# Edits to an antibody Fv modelled against a Streptomyces transposase family protein

Target sequence, possibly a single domain of the protein: MQDIDWPEDVLYRFLTIVGATVDITYLPDDSYRAHCTGCDSEVNPEHATDYDLNQRVKPWAQKHSETCRALRLPHHS

Starting Fv: VH: QVQLQQWGAGLLKPSETLSLTCAVYGGSEGKNDGSWIRQPPGKGLEWIGEITHSGITNYNPSLKSRVTISVDTSKNQFSLKLSSVTAADTAVYYCAREFDFRSIRVLTNWGQGTLVTVSS VL: DVVMTQSPLSLPVTPGEPASISCRSSQSLVSRNGRNHLDWYLQKPGQSPQLLIYLASDRFSGVPDRFSGSGSGTDFTLKISRVEAEDVGVYYCMQLHHSPLTFGQGTKVEIK

Co-folded model of the target and the binder:
Amino acid sequence: MQDIDWPEDVLYRFLTIVGATVDITYLPDDSYRAHCTGCDSEVNPEHATDYDLNQRVKPWAQKHSETCRALRLPHHS
Amino acid sequence: QVQLQQWGAGLLKPSETLSLTCAVYGGSEGKNDGSWIRQPPGKGLEWIGEITHSGITNYNPSLKSRVTISVDTSKNQFSLKLSSVTAADTAVYYCAREFDFRSIRVLTNWGQGTLVTVSS
Amino acid sequence: DVVMTQSPLSLPVTPGEPASISCRSSQSLVSRNGRNHLDWYLQKPGQSPQLLIYLASDRFSGVPDRFSGSGSGTDFTLKISRVEAEDVGVYYCMQLHHSPLTFGQGTKVEIK
């Protein structure tokens, strides 16, 4: 499935109810970050184990995607 | 040096709630995450769960329905409640400090342990 | 749950001789940055566990250099180059990569 236009560094993507995304990336400081493209909320625990990803970062992203209604104006060039 | 002191009732009847408190002395203010671990007499160690200094909890799924871990950051304390105890919950209970060290979870310091006996 | 399997479970040793303890995990303990989230603890008789080794091979502050850890992925080893009387107790490996956090069943080290 190569038709999905994901940013290269995004590992997981959740869709909000208004069509923004919550993106999970792995950062150079050895941490995971979830970031909502609609409202710019984020969570970034300092630990980068599968425990932290699956017990902290993904659950936040899932819960946020179920409730966030914020949408930023998209840019096209 | 970091030291942990723990306290709470050591003798319970079945169906009661176990309640223990752990205080952390000498650690970095506001950055002490905590864990609870138990050891039945003569047996190995079982992780019960953890709490971050910001209040985020994670519990062993085998105990999750009965466990509550809480933190009081103003006192540098965290606590364990285990509801509906049975004789199988008889163990030495330890608190431990998790050291926040750049993507490392390490249980650097452990309390002295509290034997909790649940009568049969 | 990730199962941590230690061997041997009982290890009688003569003071001054080396000792080796194996720990195997049912899943890899390597994070994305290549670090192995495996710790070793010693529980001396009548005491709480104390940290010896973290990240598979890093000695905790104050731990004598006769203790060394090695291994990666699923296979790990703790070595004591020359056992002293104060080293008796139960050694536990612990994985910190997967939920729930889990311990090996312990290796009891005794003199003789």

The site comprises helical residues D50, Y51, D52, Q55 and R56, loop residues D29 and E46 to T49, and strand residues L11, Y26 and D30 to Y32. Antibody residues are marked HC (heavy chain) or LC (light chain), and unmarked residues belong to the target. Numbering is sequential along each chain.

All structures and effects described here are computed predictions, with no experimental test behind them. Each variant is built on and compared with the reference, the best design up to that point, initially the starting Fv.

## LC L101W

LC L101, in CDR-L3, is one of several side chains gathered around Y51. With tryptophan here, the modelled interface improves, and the edit is carried forward. LC W101 keeps the Y51 contact, and its broad ring probably covers the tyrosine better. Elsewhere, HC S103 gains a hydrogen bond to the D29 backbone and HC R105 loses contact with Y51.

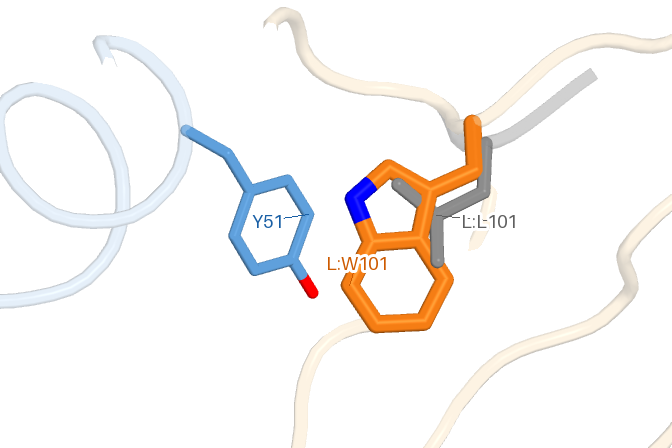
LC L101W beside Y51, with the old side chain in gray, the new one in orange and target residues in blue. These views use one predicted model apiece and draw its polar contacts as dashes; a bond that most other predictions lack is treated as absent in the text.

## HC S103K + LC H97N

HC S103, in CDR-H3, hydrogen-bonds to the D29 backbone. LC H97, in CDR-L3, lies against T49 and D50 and bonds to the backbone of D50 and Y51. The pair is computed to be favorable and enters the reference. HC K103 forms a salt bridge with D29 and a backbone hydrogen bond with A48, while LC N97 trades the T49 contact for a hydrogen bond to the D50 side chain. Both suit an acidic surface, but their contributions cannot be separated.

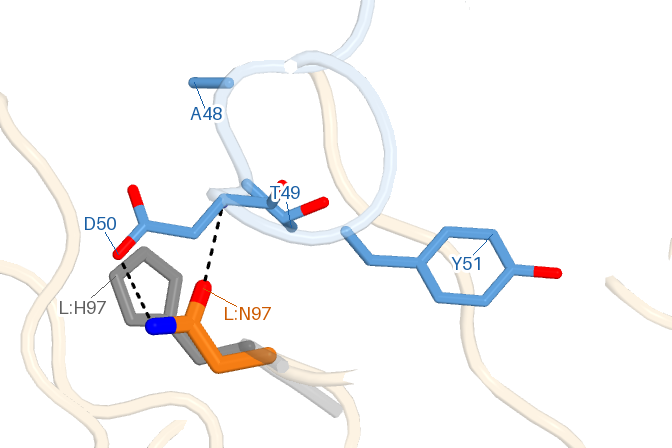
LC H97N with A48, T49, D50 and Y51.

## HC E50M

HC E50, in CDR-H2, touches and hydrogen-bonds to Y51 and forms a salt bridge with R56. The predicted effect of methionine is strongly negative, and no reliable binding arrangement emerges. Methionine has a similar reach but no carboxylate, which suggests that the polar interactions matter more than filling the space.

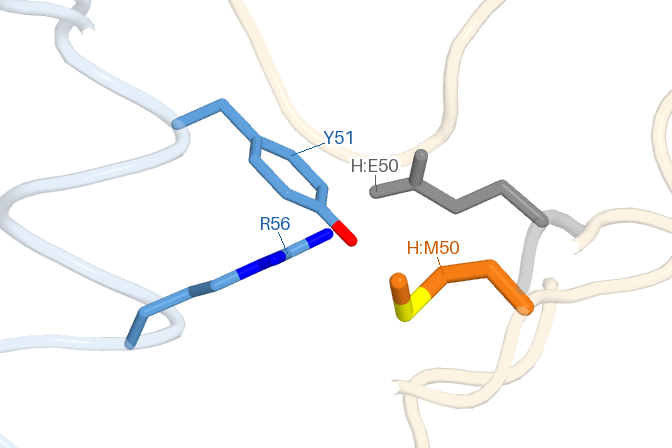
HC E50M with Y51 and R56.

## HC K103D + HC R105Y

In CDR-H3, HC K103 pairs with D29. HC R105 pairs with D52 and hydrogen-bonds to H47, though it sits near the like-charged R56. The modelled interface deteriorates. HC D103 makes a backbone hydrogen bond to H47, HC Y105 rests against H47 and R56, and HC E98 gains a salt bridge with R56. These apparently do not compensate for losing both original salt bridges and adding negative charge near an acidic patch.

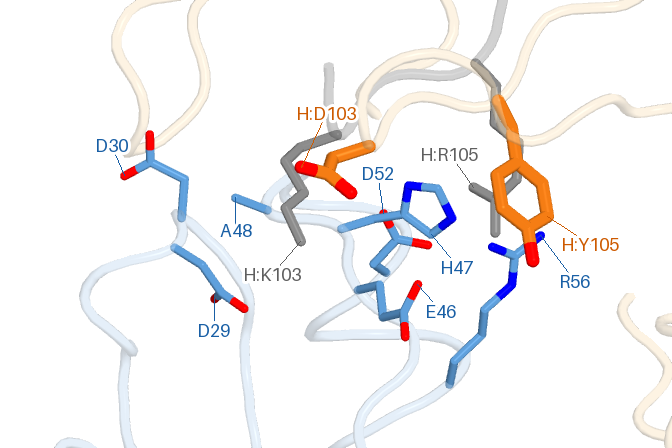
HC R105Y and HC K103D amid D29, E46, H47, D52 and R56.

## LC R32V + LC L96T

LC R32, in CDR-L1, lies across L11, Y26 and Y32, whereas LC L96, in CDR-L3, only grazes T49 and Y51. This variant is computed to be highly unfavorable and has no dependable placement on the target. Valine is probably too short to span the strand residues, although the second edit may contribute.

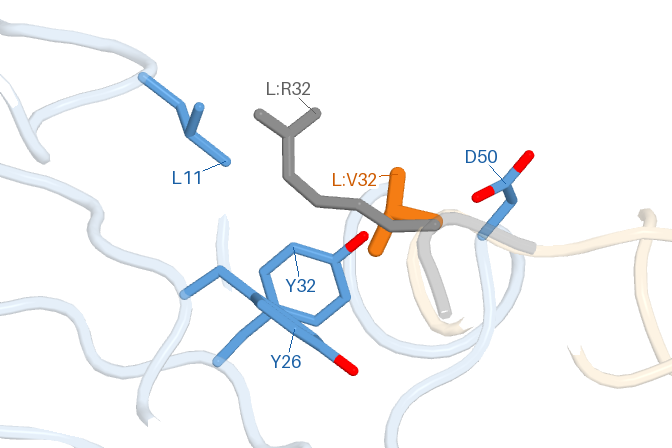
LC R32V with L11, Y26, Y32 and D50.

## LC H98G

LC H98, in CDR-L3, makes only marginal contact with D50 and Y51. The predicted effect of removing its side chain is negative. LC N97 loses its hydrogen bond to the D50 side chain, and HC W47 loses contact with Y51, while HC I56 gains one with R56. Glycine may loosen a loop that positions its neighbors.

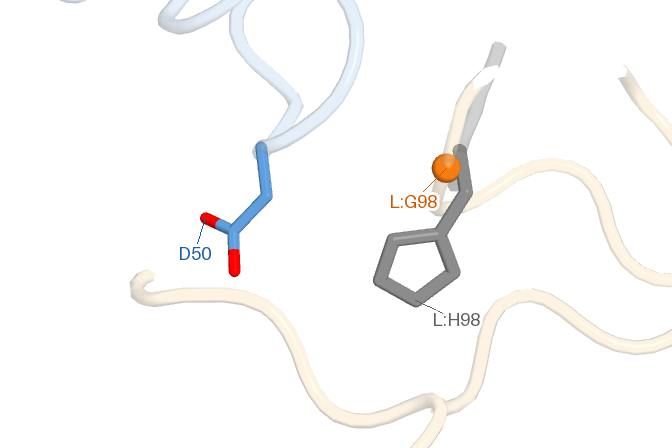
LC H98G next to D50.

## LC S31D

LC S31, in CDR-L1, brushes A48, T49 and D50. Aspartate here is computed to be unfavorable. It stays faintly in touch with A48 alone, and hydrogen bonds from LC N97 to D50 and from HC K103 to A48 disappear, although LC N33 gains one to Y26. Repulsion from D50 is a plausible cause.

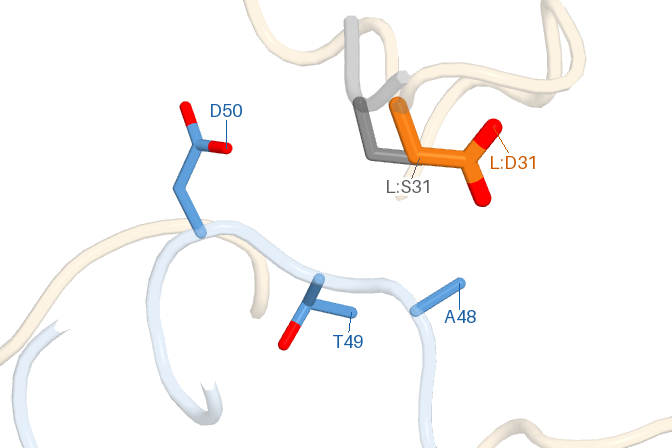
LC S31D with A48, T49 and D50.

## LC S31Y + LC R32I

These adjacent CDR-L1 edits replace the serine at the edge of A48 to D50 and the arginine covering L11, Y26 and Y32. The modelled interface deteriorates sharply, leaving the Fv's position uncertain. Tyrosine may crowd the target loop, and isoleucine lacks arginine's reach; either could be responsible.

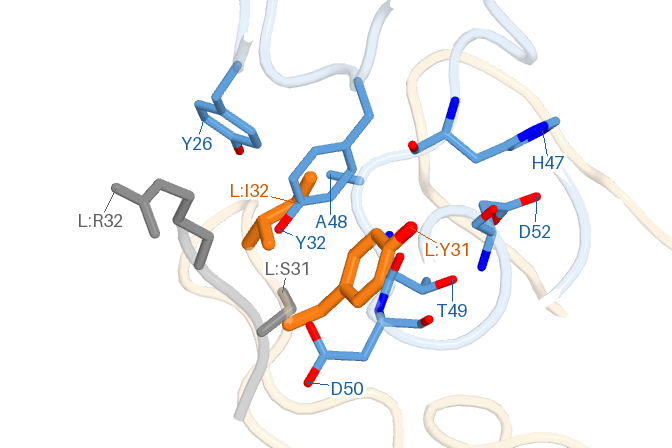
LC R32I and LC S31Y laid onto the reference pose, near Y26, Y32 and A48 to D50.

## LC R32S + LC L96S

Serines replace LC R32, on the strand patch, and LC L96, at the fringe of T49 and Y51. The predicted effect is negative. The Fv adopts a different pose, in which neither serine makes lasting contact with the target. One or both original side chains may help set its orientation.

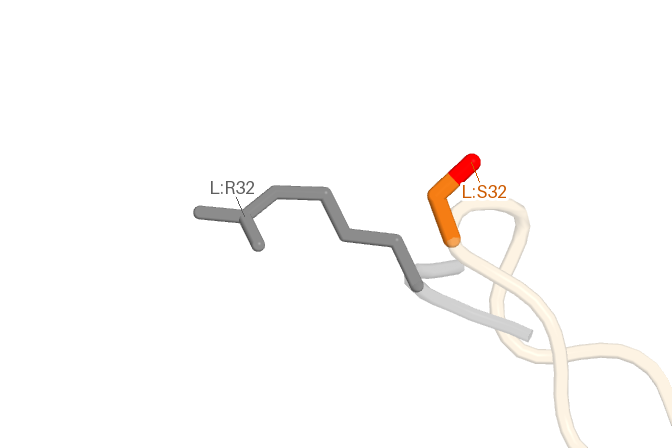
LC R32S with the old binder laid onto the new pose, where no target residue is close enough to draw.

## HC E50W + LC R32F

Aromatic rings replace HC E50, the partner of Y51 and R56, and LC R32, the partner of L11, Y26 and Y32. The combination is computed to be very unfavorable, and no convincing complex forms. Tryptophan, like methionine, cannot supply the salt bridge to R56, so the phenylalanine cannot be judged separately.

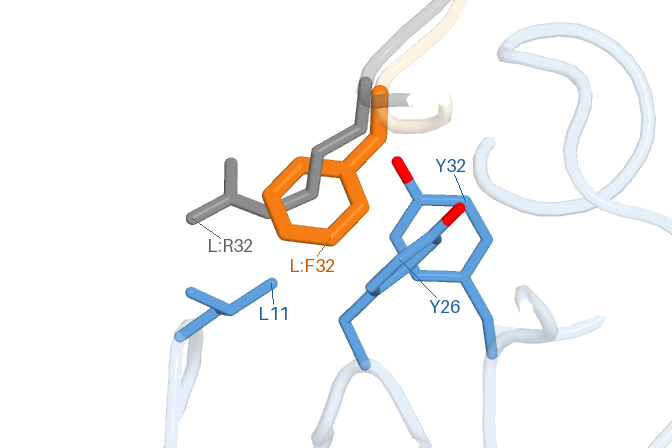
LC R32F laid onto the reference pose, with L11, Y26 and Y32.

## LC H37Y

LC H37, in CDR-L1, sits against T49. The modelled interface improves with tyrosine, which joins the reference. LC Y37 keeps the same partner, and LC N33 now touches A48. HC K103 shifts its backbone hydrogen bond from A48 to H47, and HC D100 loses contact with H47. The larger ring may fit this target loop more closely, though the contacts do not establish that.

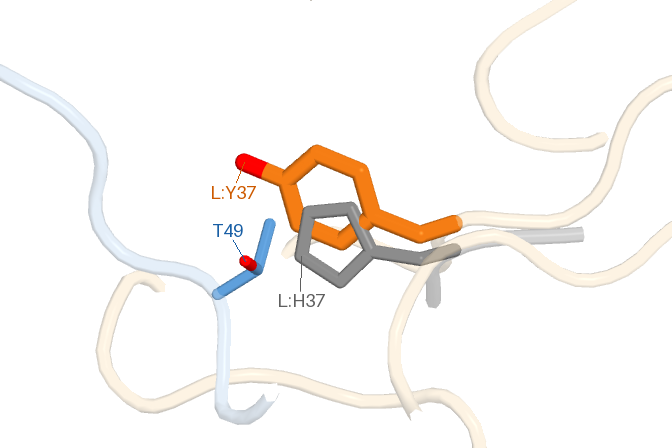
LC H37Y beside T49.

## HC R105S + LC H98V

HC R105 lies against H47 and pairs with D52, and LC H98 now rests on D50. The predicted effect of the two edits is strongly negative. HC S105 hydrogen-bonds to H47 but forfeits the salt bridge, while LC V98 only skims D50 and Y51. HC E98 again pairs with R56, which seemingly cannot offset the losses at two target aspartates.

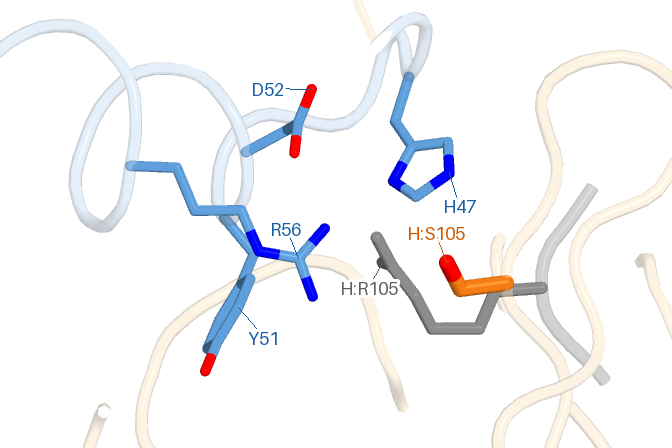
HC R105S with H47, Y51, D52 and R56.

## LC N97R

LC N97 fits against D50 and hydrogen-bonds to the backbone of D50 and Y51. Arginine is computed to be highly unfavorable, with no trustworthy pose. Its charge complements D50, but this close approach to the target backbone probably leaves too little room for so long a side chain.

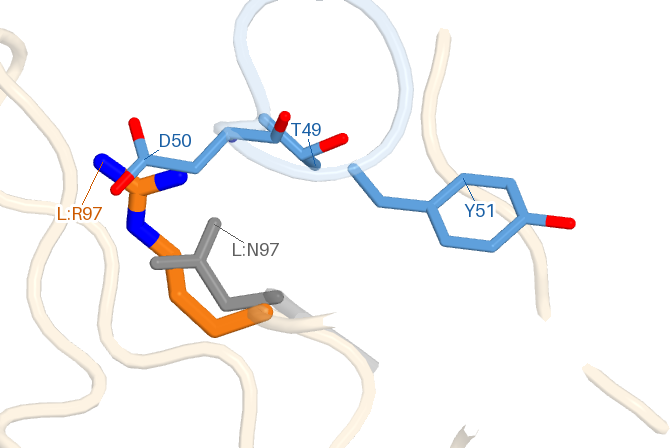
LC N97R laid onto the reference pose, with T49, D50 and Y51.

## HC K103G + LC S31Y

HC K103 pairs with D29 and makes a backbone hydrogen bond to H47, while LC S31 lightly touches A48 and T49. The modelled interface deteriorates greatly, and the Fv cannot be placed with confidence. The lost salt bridge, a more flexible CDR-H3 and crowding by tyrosine are all possible causes.

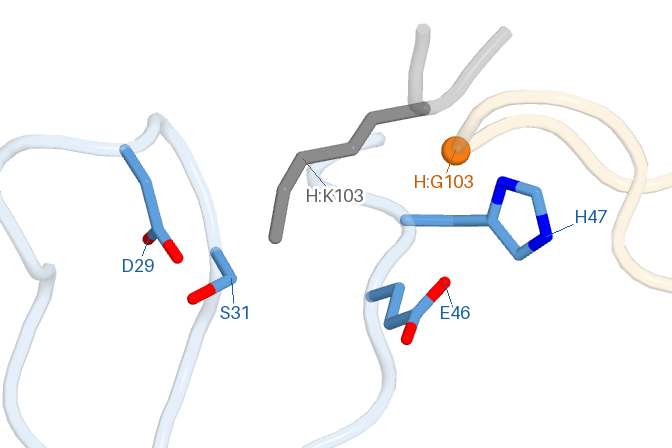
HC K103G with D29, S31, E46 and H47 of the target.

## HC T57A + LC S31A

HC T57, in CDR-H2, makes no persistent contact with the target, and LC S31 is at the margin of A48 and T49. The predicted effect is positive, and both edits are kept. LC A31 settles against T49, and backbone hydrogen bonds form from LC R32 to A48 and from LC N97 to D50, although HC N58 loses its hydrogen bond to Y51. A small nonpolar side chain may allow a closer approach. HC A57 remains out of contact, but an indirect contribution cannot be excluded.

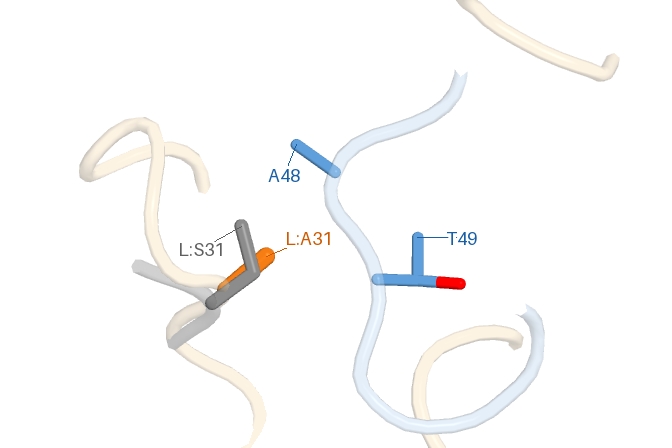
LC S31A with A48 and T49.

## LC R32P

LC R32 now combines its contacts to L11, Y26 and Y32 with the backbone hydrogen bond to A48. Proline is computed to be strongly unfavorable. Only the Y26 contact survives, as fits a short ring with no amide hydrogen to donate. A new hydrogen bond from LC H98 to D50 does not appear to compensate.

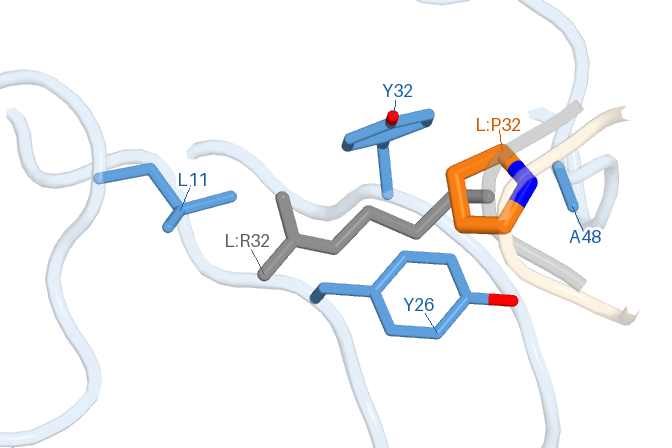
LC R32P with L11, Y26, Y32 and A48.

## HC T52V + LC R32K

HC T52, in CDR-H2, only just reaches R56, while LC R32 spans the strand patch and bonds to A48. The modelled interface deteriorates markedly. LC K32 retains Y26, Y32 and the A48 bond but loses L11, and HC V52 remains peripheral. Charge alone may be insufficient, since arginine's flat guanidinium group can also stack on tyrosines. The valine's share is unknown.

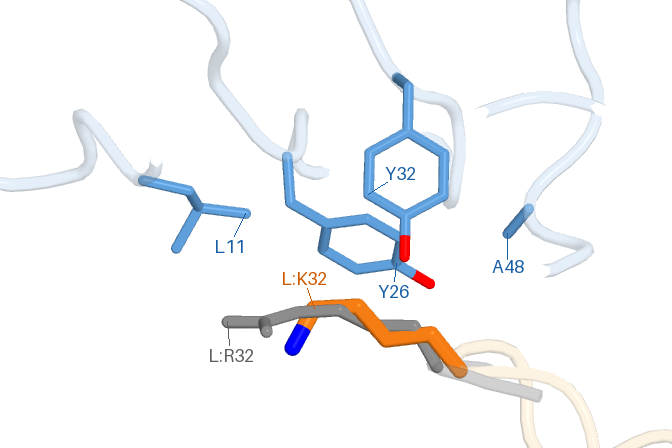
LC R32K with L11, Y26, Y32 and A48.

## HC N58G + LC H98T

HC N58, in CDR-H2, flanks Y51, and LC H98 lies against D50. The predicted effect is negative. HC G58 is left with a faint contact to Y51, and LC T98 with faint ones to D50 and Y51. Reduced coverage of the target helix is the likely explanation.

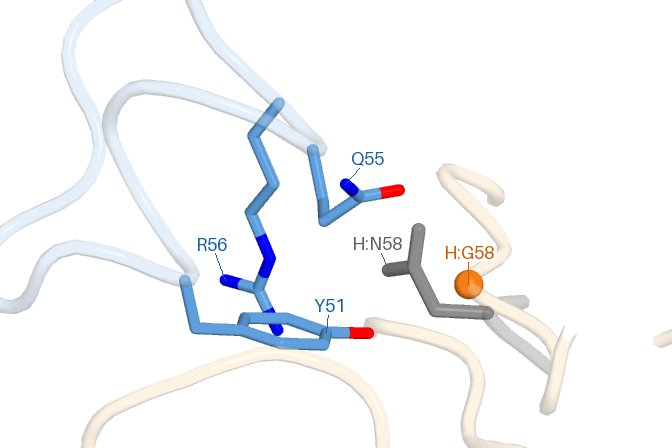
HC N58G with Y51, Q55 and R56.

## Best design and preferences of the site

The best design carries HC T57A + HC S103K + LC S31A + LC H37Y + LC H97N + LC L101W. It is computed to be far more favorable than the starting Fv, with moderate confidence in the predicted interface.

Sequence: VH: QVQLQQWGAGLLKPSETLSLTCAVYGGSEGKNDGSWIRQPPGKGLEWIGEITHSGIANYNPSLKSRVTISVDTSKNQFSLKLSSVTAADTAVYYCAREFDFRKIRVLTNWGQGTLVTVSS VL: DVVMTQSPLSLPVTPGEPASISCRSSQSLVARNGRNYLDWYLQKPGQSPQLLIYLASDRFSGVPDRFSGSGSGTDFTLKISRVEAEDVGVYYCMQLNHSPWTFGQGTKVEIK

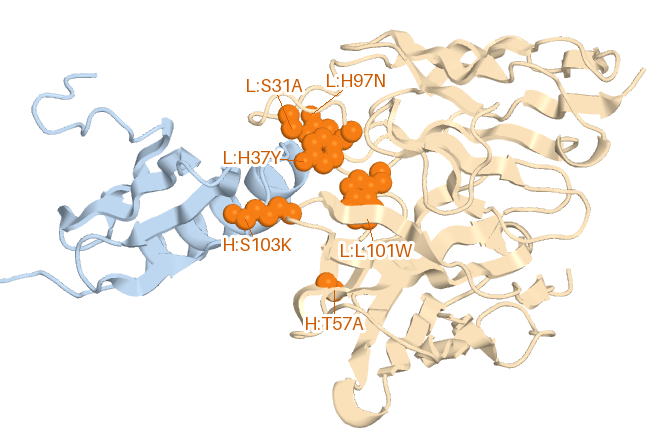
The whole complex, with the target in pale blue, the binder in pale orange and side chains that differ from the start as orange spheres.

The predictions favor enclosing Y51 with HC W47, HC N58, LC S99 and a large aromatic at LC 101, while a glutamate at HC 50 engages both Y51 and R56. The acidic D29 and D52 are best met by HC K103 and HC R105. The strand patch of L11, Y26 and Y32 favors arginine at LC 32: every variant replacing it fares worse, although only proline is tried alone.

Along A48 to D50, fit appears to matter most. The models favor a small uncharged residue at LC 31, tyrosine at LC 37, a compact hydrogen-bonding residue at LC 97 and histidine at LC 98. They argue against arginine at LC 97, negative charge or bulk at LC 31, glycine at LC 98, and giving up the salt bridges to D29, D52 or R56.